A site that mixes nonpolar groups with positive charges sets a binder a double problem: it must cover the former without leaving the latter stripped of water and unpaired. The target here, a PemK/MazF family toxin from a bacterial type II toxin-antitoxin system, presented such a site to a nanobody.

Target sequence: MSTLRAGDIVTIDFPGVKGIKRRPAIVVSSSTYHRHRPDVIVGIVTSQIQQATAPTDHLLKDWAEEGLHRPSAFRTFLATLPATVAIPIGHCSERDWQGIVGCLKKAIAGSGKADV

Starting nanobody: EVQLVESGGGLVQPGGSLRLSCAASGRISGFFIMAWYRQAPGKGRELVAGILFDDDTDYADSVKGRFTISRDNAKNTLYLQMNSLRPEDTAVYYCAAAPRLTVGLTMVDESLYDYWGQGTLVTVSS

Predicted complex (target, then binder):
């Protein structure tokens, strides 16, 4: 039974040259989505924090307590994956989750007018 | 449709250096993976190096330590710096790009990449 929730920090398999590389990501899909699909929507986490300077990037303030091994940032680089490939390792603090929600709002909840 | 155009190939002596460029018609900062492949005469196409959206890189064992993949998002260009070139590096070099993550595939799976360049020839010979 999948119990993944919005704010869960998971590992997923990324392509590498010789095989897969396990990297963290954050579940951003809601329980409403999970009730109707076998998938989760995740946003990719990076340890390359010096490059995470966009208004839609969020530097995680509580990364160590959240189960990450290095200072990390959420990028609004989203992917839809089968829930079965996402392995939970932690959960976002409230302040980090609110930062991520802010990033998502900036990225996808525009007025419907052309970007500037 | 994204177009990729390689340049910088040519004839070089063993031990020499060459830098390949891949100019893209779309913004490369949005691609999940870009990669360099090569195909030697009479052989299959093989992965040389890959770079992820966050500049994490990975290399085939045969080129590790000699080749460096990089990109310049402002110039919309992917690079391959090739040092200490050997005759076995002679090949047509291809630029490839994957705009989205596909779980379960690796960089050597050519189906990962939606866009391919036409190739640039590198000849390493005396």
């Amino acid at each position: 039974m999948s119990t993944l929730r919005a704010g869960d920090i998971v590992t997923i398999d990324f392509p590498g040259v010789k095989g897969i590389k396990r990297r963290p990501a954050i579940v951003v899909s809601s329980s409403t989505y999970h009730r109707h699909r076998p998938d989760v929507i995740v946003g990719i986490v990076t340890s390359q924090i010096q490059q995470a300077t966009a208004p839609t990037d969020h530097l995680l303030k509580d990364w160590a307590e959240e189960g990450l091994h290095r200072p990390s940032a959420f990028r609004t680089f989203l992917a839809t994956l089968p829930a079965t490939v996402a392995i939970p390792i932690g959960h976002c603090s409230e302040r980090d989750w609110q930062g991520i929600v802010g990033c998502l709002k900036k990225a996808i909840a525009g007025s419907g007018k052309a970007d500037v | 449709e994204v177009q990729l155009v390689e340049s910088g190939g040519g004839l070089v002596q063993p031990g020499g250096s060459l830098r390949l460029s891949c100019a893209a018609s779309g913004r490369i900062s949005g691609f999940f993976i870009m990669a360099w492949y090569r195909q030697a005469p009479g052989k299959g196409r093989e992965l040389v190096a890959g770079i992820l959206f966050d500049d994490d890189t990975d290399y085939a064992d045969s080129v590790k330590g000699r080749f460096t993949i990089s990109r310049d998002n402002a110039k919309n260009t992917l690079y391959l710096q090739m040092n200490s070139l050997r005759p076995e590096d002679t090949a047509v070099y291809y630029c490839a790009a994957a705009p989205r993550l596909t779980v379960g595939l690796t960089m050597v799976d050519e189906s990962l990449y939606d866009y391919w360049g036409q190739g640039t020839l590198v000849t390493v010979s005396s």

All structures and outcomes were computed, and none was confirmed by experiment. Residues are numbered sequentially along each chain, without an antibody scheme.

In the starting model, the binder's Ile33, Leu101, Met107 and Leu112 gathered around target Pro15, while its Phe32 and Phe53 met target Phe77. Binder Asp54, Asp56 and Asp61 formed salt bridges with target Arg23, Lys21 and Lys18, respectively. Each mutant was compared with the parent sequence, meaning the best design up to that point.

## Mutant 1: T102Y and L105W

Were the binder to take on T102Y and L105W, the prediction ran, it would lose binding strength. Both original CDR3 residues only grazed target Pro15. The mutant could not be placed reliably on the target, so the contacts offered no explanation, although two large rings may have been hard for the loop to accommodate.

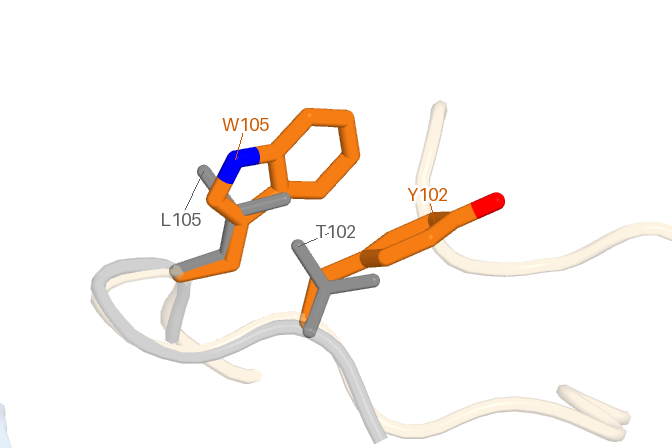
T102Y and L105W, with old side chains gray and new ones orange; target residues, blue in other close-ups, are too distant to appear. The close-ups each come from a single predicted structure, whose polar contacts are dashed; the discussion ignores those that don't recur across predictions.

## Mutant 2: G30V and D54R

In the G30V and D54R mutant, predicted binding was weaker than in the parent sequence. Binder Gly30 had brushed target Phe77, whereas Asp54 in CDR2 had paired with target Arg23 and hydrogen-bonded to target Thr46. No dependable pose emerged. Placing one arginine opposite another plausibly caused repulsion, but the valine may also have contributed.

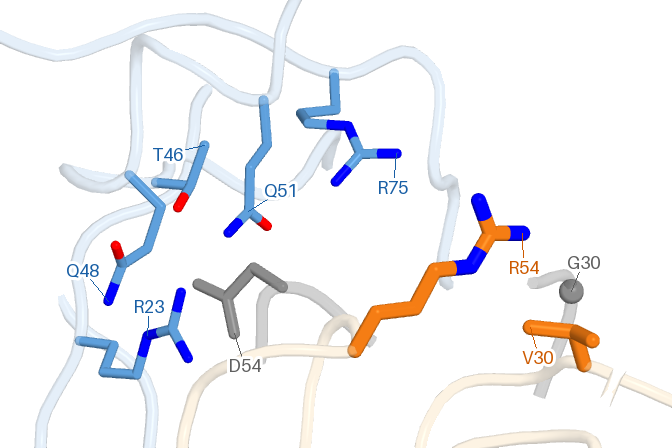
D54R and G30V laid onto the parent's pose, with target Arg23, Thr46 and Gln48.

## Mutant 3: D56T and M107I

The computed effect of D56T with M107I was unfavorable for binding. Binder Asp56 had paired with target Lys21, and binder Met107 had lain along target Pro15 to Val17, hydrogen-bonding to Gly16 backbone to backbone. Threonine lacks the charge and branched isoleucine might disturb that close approach, though the mutant's placement was too uncertain to tell.

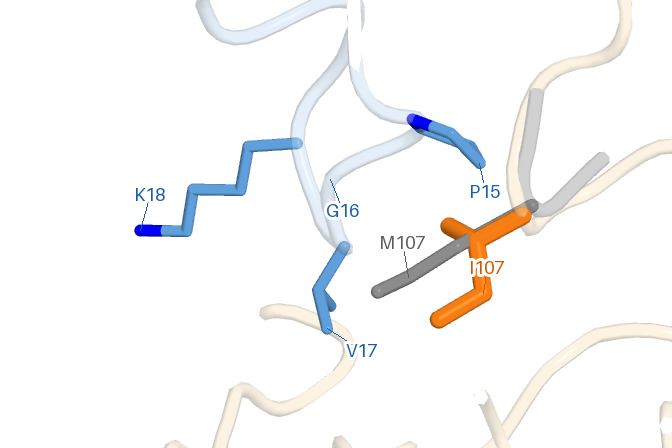
M107I beside target Pro15, Gly16, Val17 and Lys18.

## Mutant 4: D56T and L101A

Adopting D56T and L101A was predicted to cost binding. The binder again gave up the charge facing target Lys21, and alanine shortened a CDR3 side chain that had rested on target Pro15. Either loss could have mattered, and no trustworthy pose was available to distinguish them.

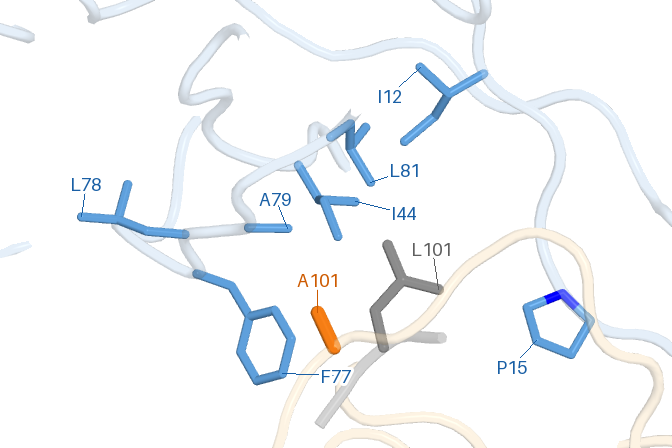
L101A with target Pro15, Ala79 and Leu81 among its neighbors.

## Mutant 5: F53V and D55S

With F53V and D55S, modelled binding was about as strong as in the parent sequence, which was retained. Binder Val53 still touched target Phe77 but no longer reached Ile44 or Arg75, while binder Ser55 replaced packing against target Gln51 with a hydrogen bond. Binder Asp54 lost its hydrogen bond to target Thr46. New contacts of binder Phe32 and Leu52 with target Ile44 and Phe14, respectively, may have helped offset the losses.

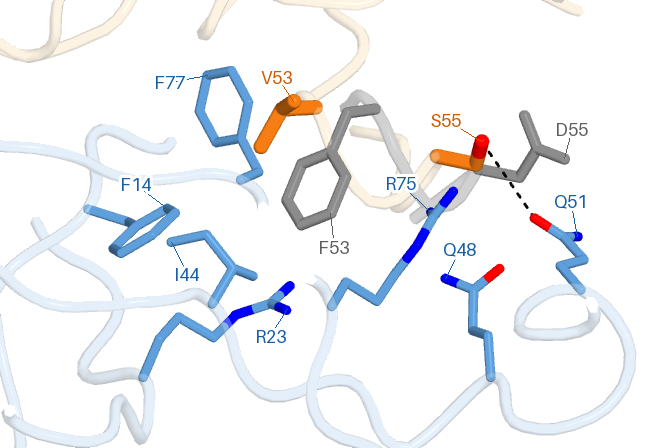
F53V and D55S near target Ile44, Gln51, Arg75 and Phe77.

## Mutant 6: D54S and D58F

For D54S with D58F, the predicted effect was unfavorable, and the mutant found no convincing pose. Serine could not reproduce the salt bridge to target Arg23, nor could a phenyl ring supply the hydrogen bond from binder Asp58 to the backbone of target Val17. Removing two acids beside a basic surface was a likely cause.

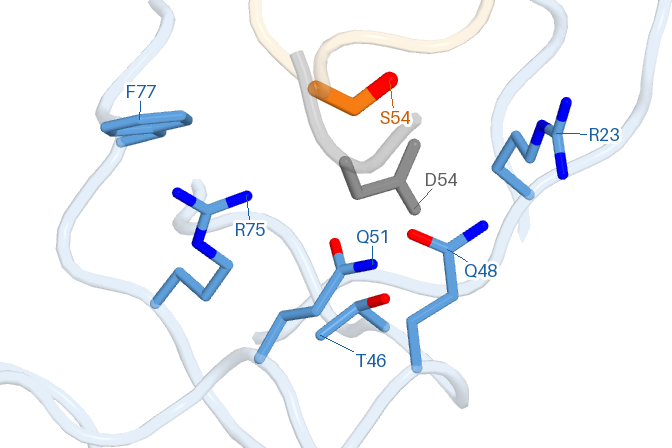
D54S near target Arg23, Thr46 and Gln48.

## Mutant 7: F32Y and T106N

Taking on F32Y and T106N was expected to weaken binding. Binder Phe32 had leaned on target Phe77, and binder Thr106 on target Gly19. Both mutations added polarity at packing contacts, a possible penalty that remained conjectural without a reliable model of the complex.

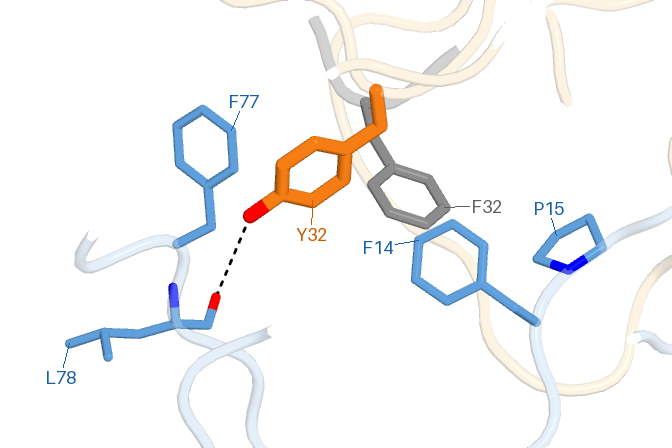
F32Y with target Phe14, Pro15, Phe77 and Leu78.

## Mutant 8: G30V and D56T

In the G30V and D56T mutant, the computed association was weaker than in the parent sequence, and its geometry was unresolved. Valine restricted a flexible CDR1 position near target Phe77, and threonine removed a partner of target Lys21. Every mutant containing D56T had fared worse, which implicated that salt bridge without isolating it.

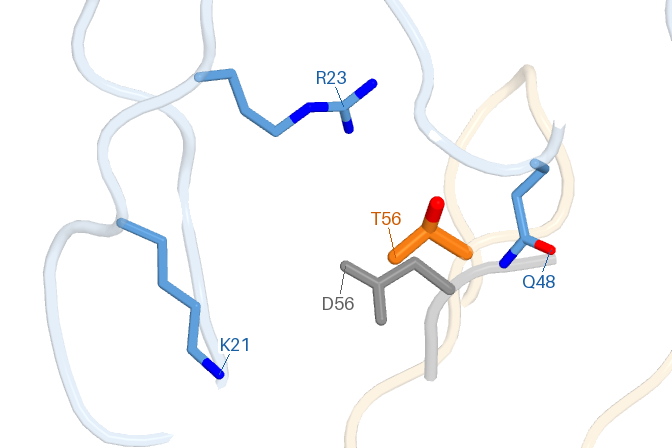
D56T beside target Lys21, Arg23 and Gln48.

## Mutant 9: L52E and L105M

The predicted effect of L52E with L105M was strongly favorable, and this mutant became the parent sequence. Leu52 in CDR2 had scarcely reached target Phe14, Pro15 and Arg23. Glutamate lay against Phe14 and formed salt bridges with both Lys21 and Arg23 of the target, its methylene groups suiting the ring and its carboxylate the charges. Binder Met105 only skimmed target Pro15 and Ile20, so the glutamate offered the likelier explanation, although neither mutation was tried alone.

Nearby, binder Phe32, Ile33 and Phe53 gained contacts with target Ile44, Phe14 and Arg23, respectively. Packing against target Arg75 and Val85 was lost, as was the hydrogen bond from binder Asp58 to target Val17.

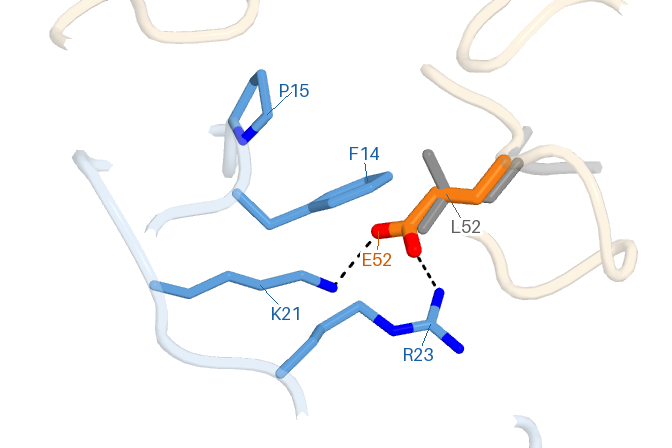
L52E among target Phe14, Pro15, Lys21 and Arg23.

## Mutant 10: D55N and G104I

Adding D55N and G104I was predicted to bring a large loss of binding. Binder Asn55 kept the hydrogen bond that Asp55 now made to target Gln51, while binder Ile104 found no steady partner where glycine had brushed target Ile20. The pose shifted, and binder Ile33 left target Phe14 and Pro15 for Gly16. A stiffer CDR3 or the missing charge might have prompted the move.

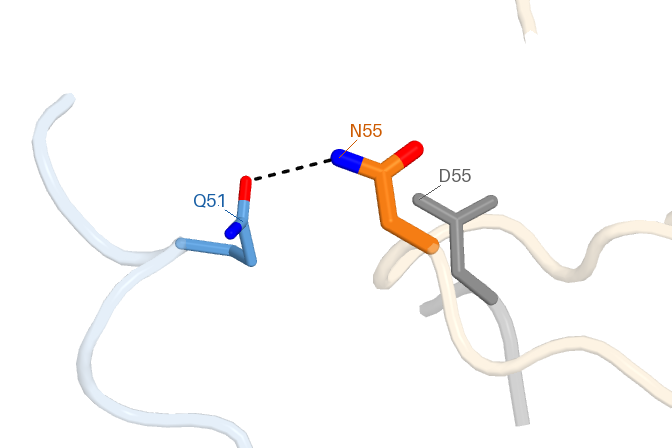
D55N beside target Gln51.

## Mutant 11: D55E and L112M

In the D55E and L112M mutant, modelled binding fell below that of the parent sequence. The longer acid at binder position 55 lost the hydrogen bond to target Gln51, perhaps by overreaching it. Binder Met112 preserved leucine's contact with target Pro15, but binder Val103 parted from target Pro82.

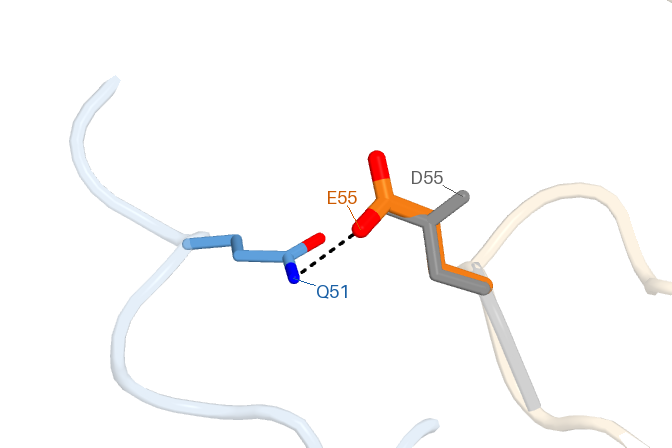
D55E beside target Gln51.

## Mutant 12: F53P and L101I

The computed effect of F53P with L101I was strongly unfavorable, leaving no credible pose. Binder Phe53 had spanned target Phe14, Arg23, Ile44 and Phe77, and binder Leu101 had covered target Phe14 and Pro15. Proline removed a broad aromatic surface and may have distorted CDR2, while isoleucine's different branching could have added to the cost.

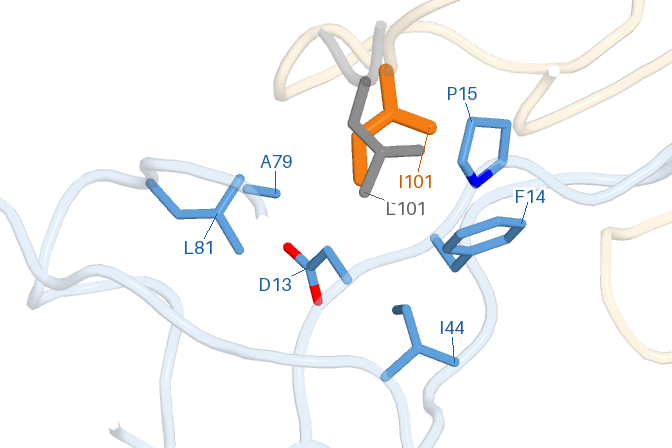
L101I near target Phe14, Pro15 and Leu81.

## Mutant 13: F32M and T106Q

Were the binder to acquire F32M and T106Q, the model indicated, binding would improve, and both mutations entered the parent sequence. Binder Phe32 had touched target Ile44, Phe77 and Ala79, whereas methionine retained only Ile44. Binder Gln106 kept threonine's contact with target Gly19 but not Ile20, and the hydrogen bond to target Gln51 and packing against Pro82 also disappeared. These sparser contacts did not explain the gain.

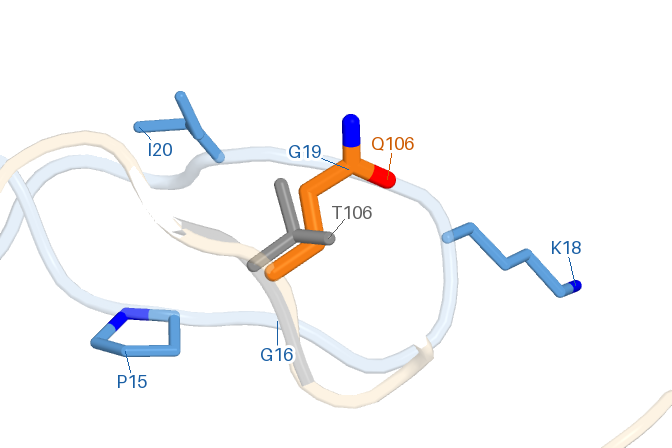
T106Q near target Lys18, Gly19 and Ile20.

## Mutant 14: D54N and D58N

With D54N and D58N, predicted binding was far weaker than in the parent sequence. Binder Asn54 lost both the salt bridge to target Arg23 and the hydrogen bond to Thr46, while binder Asn58 still rested on target Val17. Binder Asp61 also separated from target Lys18, and a new pairing of binder Asp56 with target Arg23 did not make up the difference. Because the amides nearly matched the acids in size, lost charge was the probable cause.

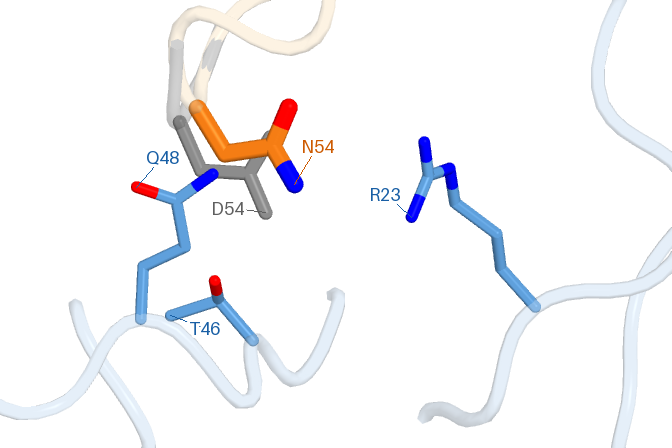
D54N with target Arg23, Thr46 and Gln48.

## Mutant 15: F53I and V103T

For F53I with V103T, the modelled effect was strongly unfavorable. Binder Ile53 held on to target Phe77 but relinquished Phe14, Arg23 and Ile44, and binder Met32 also lost target Ile44. The more polar Thr103 in CDR3 barely reached target Val85, where valine had packed. Poorer nonpolar coverage at both positions plausibly accounted for the decline.

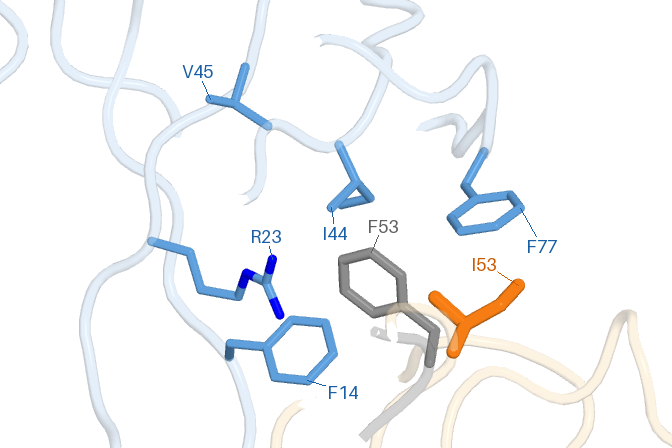
F53I among target Phe14, Arg23, Ile44 and Phe77.

## What the predictions favored

The best design carried F32M, L52E, L105M and T106Q. It was predicted to bind far better than the starting nanobody, with moderate confidence in the modelled interface.

Final sequence: EVQLVESGGGLVQPGGSLRLSCAASGRISGFMIMAWYRQAPGKGRELVAGIEFDDDTDYADSVKGRFTISRDNAKNTLYLQMNSLRPEDTAVYYCAAAPRLTVGMQMVDESLYDYWGQGTLVTVSS

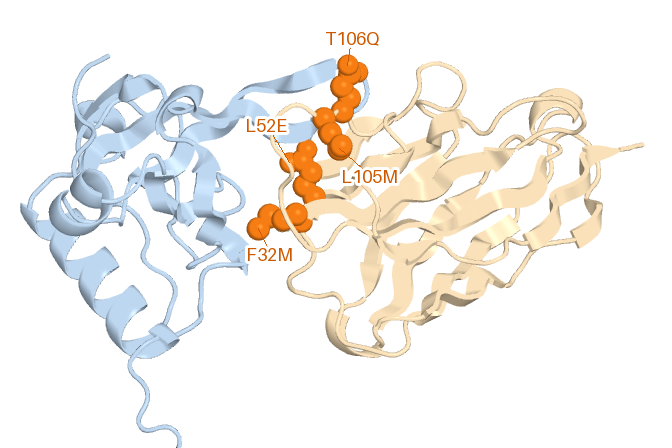
The final complex, with the target pale blue, the binder pale orange and the side chains from F32M, L52E, L105M and T106Q as orange spheres.

The predictions favored an acidic CDR2 opposite the target's basic residues: binder Glu52 bridging target Lys21 and Arg23, binder Asp54 engaging target Arg23 and Thr46, and binder Asp56 reinforcing the pairing with Lys21. Framework Asp61 extended this pattern to target Lys18.

Beside those charges, they favored nonpolar cover, with binder Ile33, Leu101, Met107 and Leu112 around target Pro15, binder Met32 on target Ile44 and binder Val103 on target Val85. Phenylalanine gave the broadest contact at binder position 53, although valine was tolerated alongside D55S in the starting background.

The changes to avoid were neutralizing or reversing the acids facing the target's basic side chains, shrinking binder Phe53 once Glu52 was present, and adding bulky rings or branches at marginal CDR3 positions. Since mutations always came in pairs, each of these preferences remained an inference.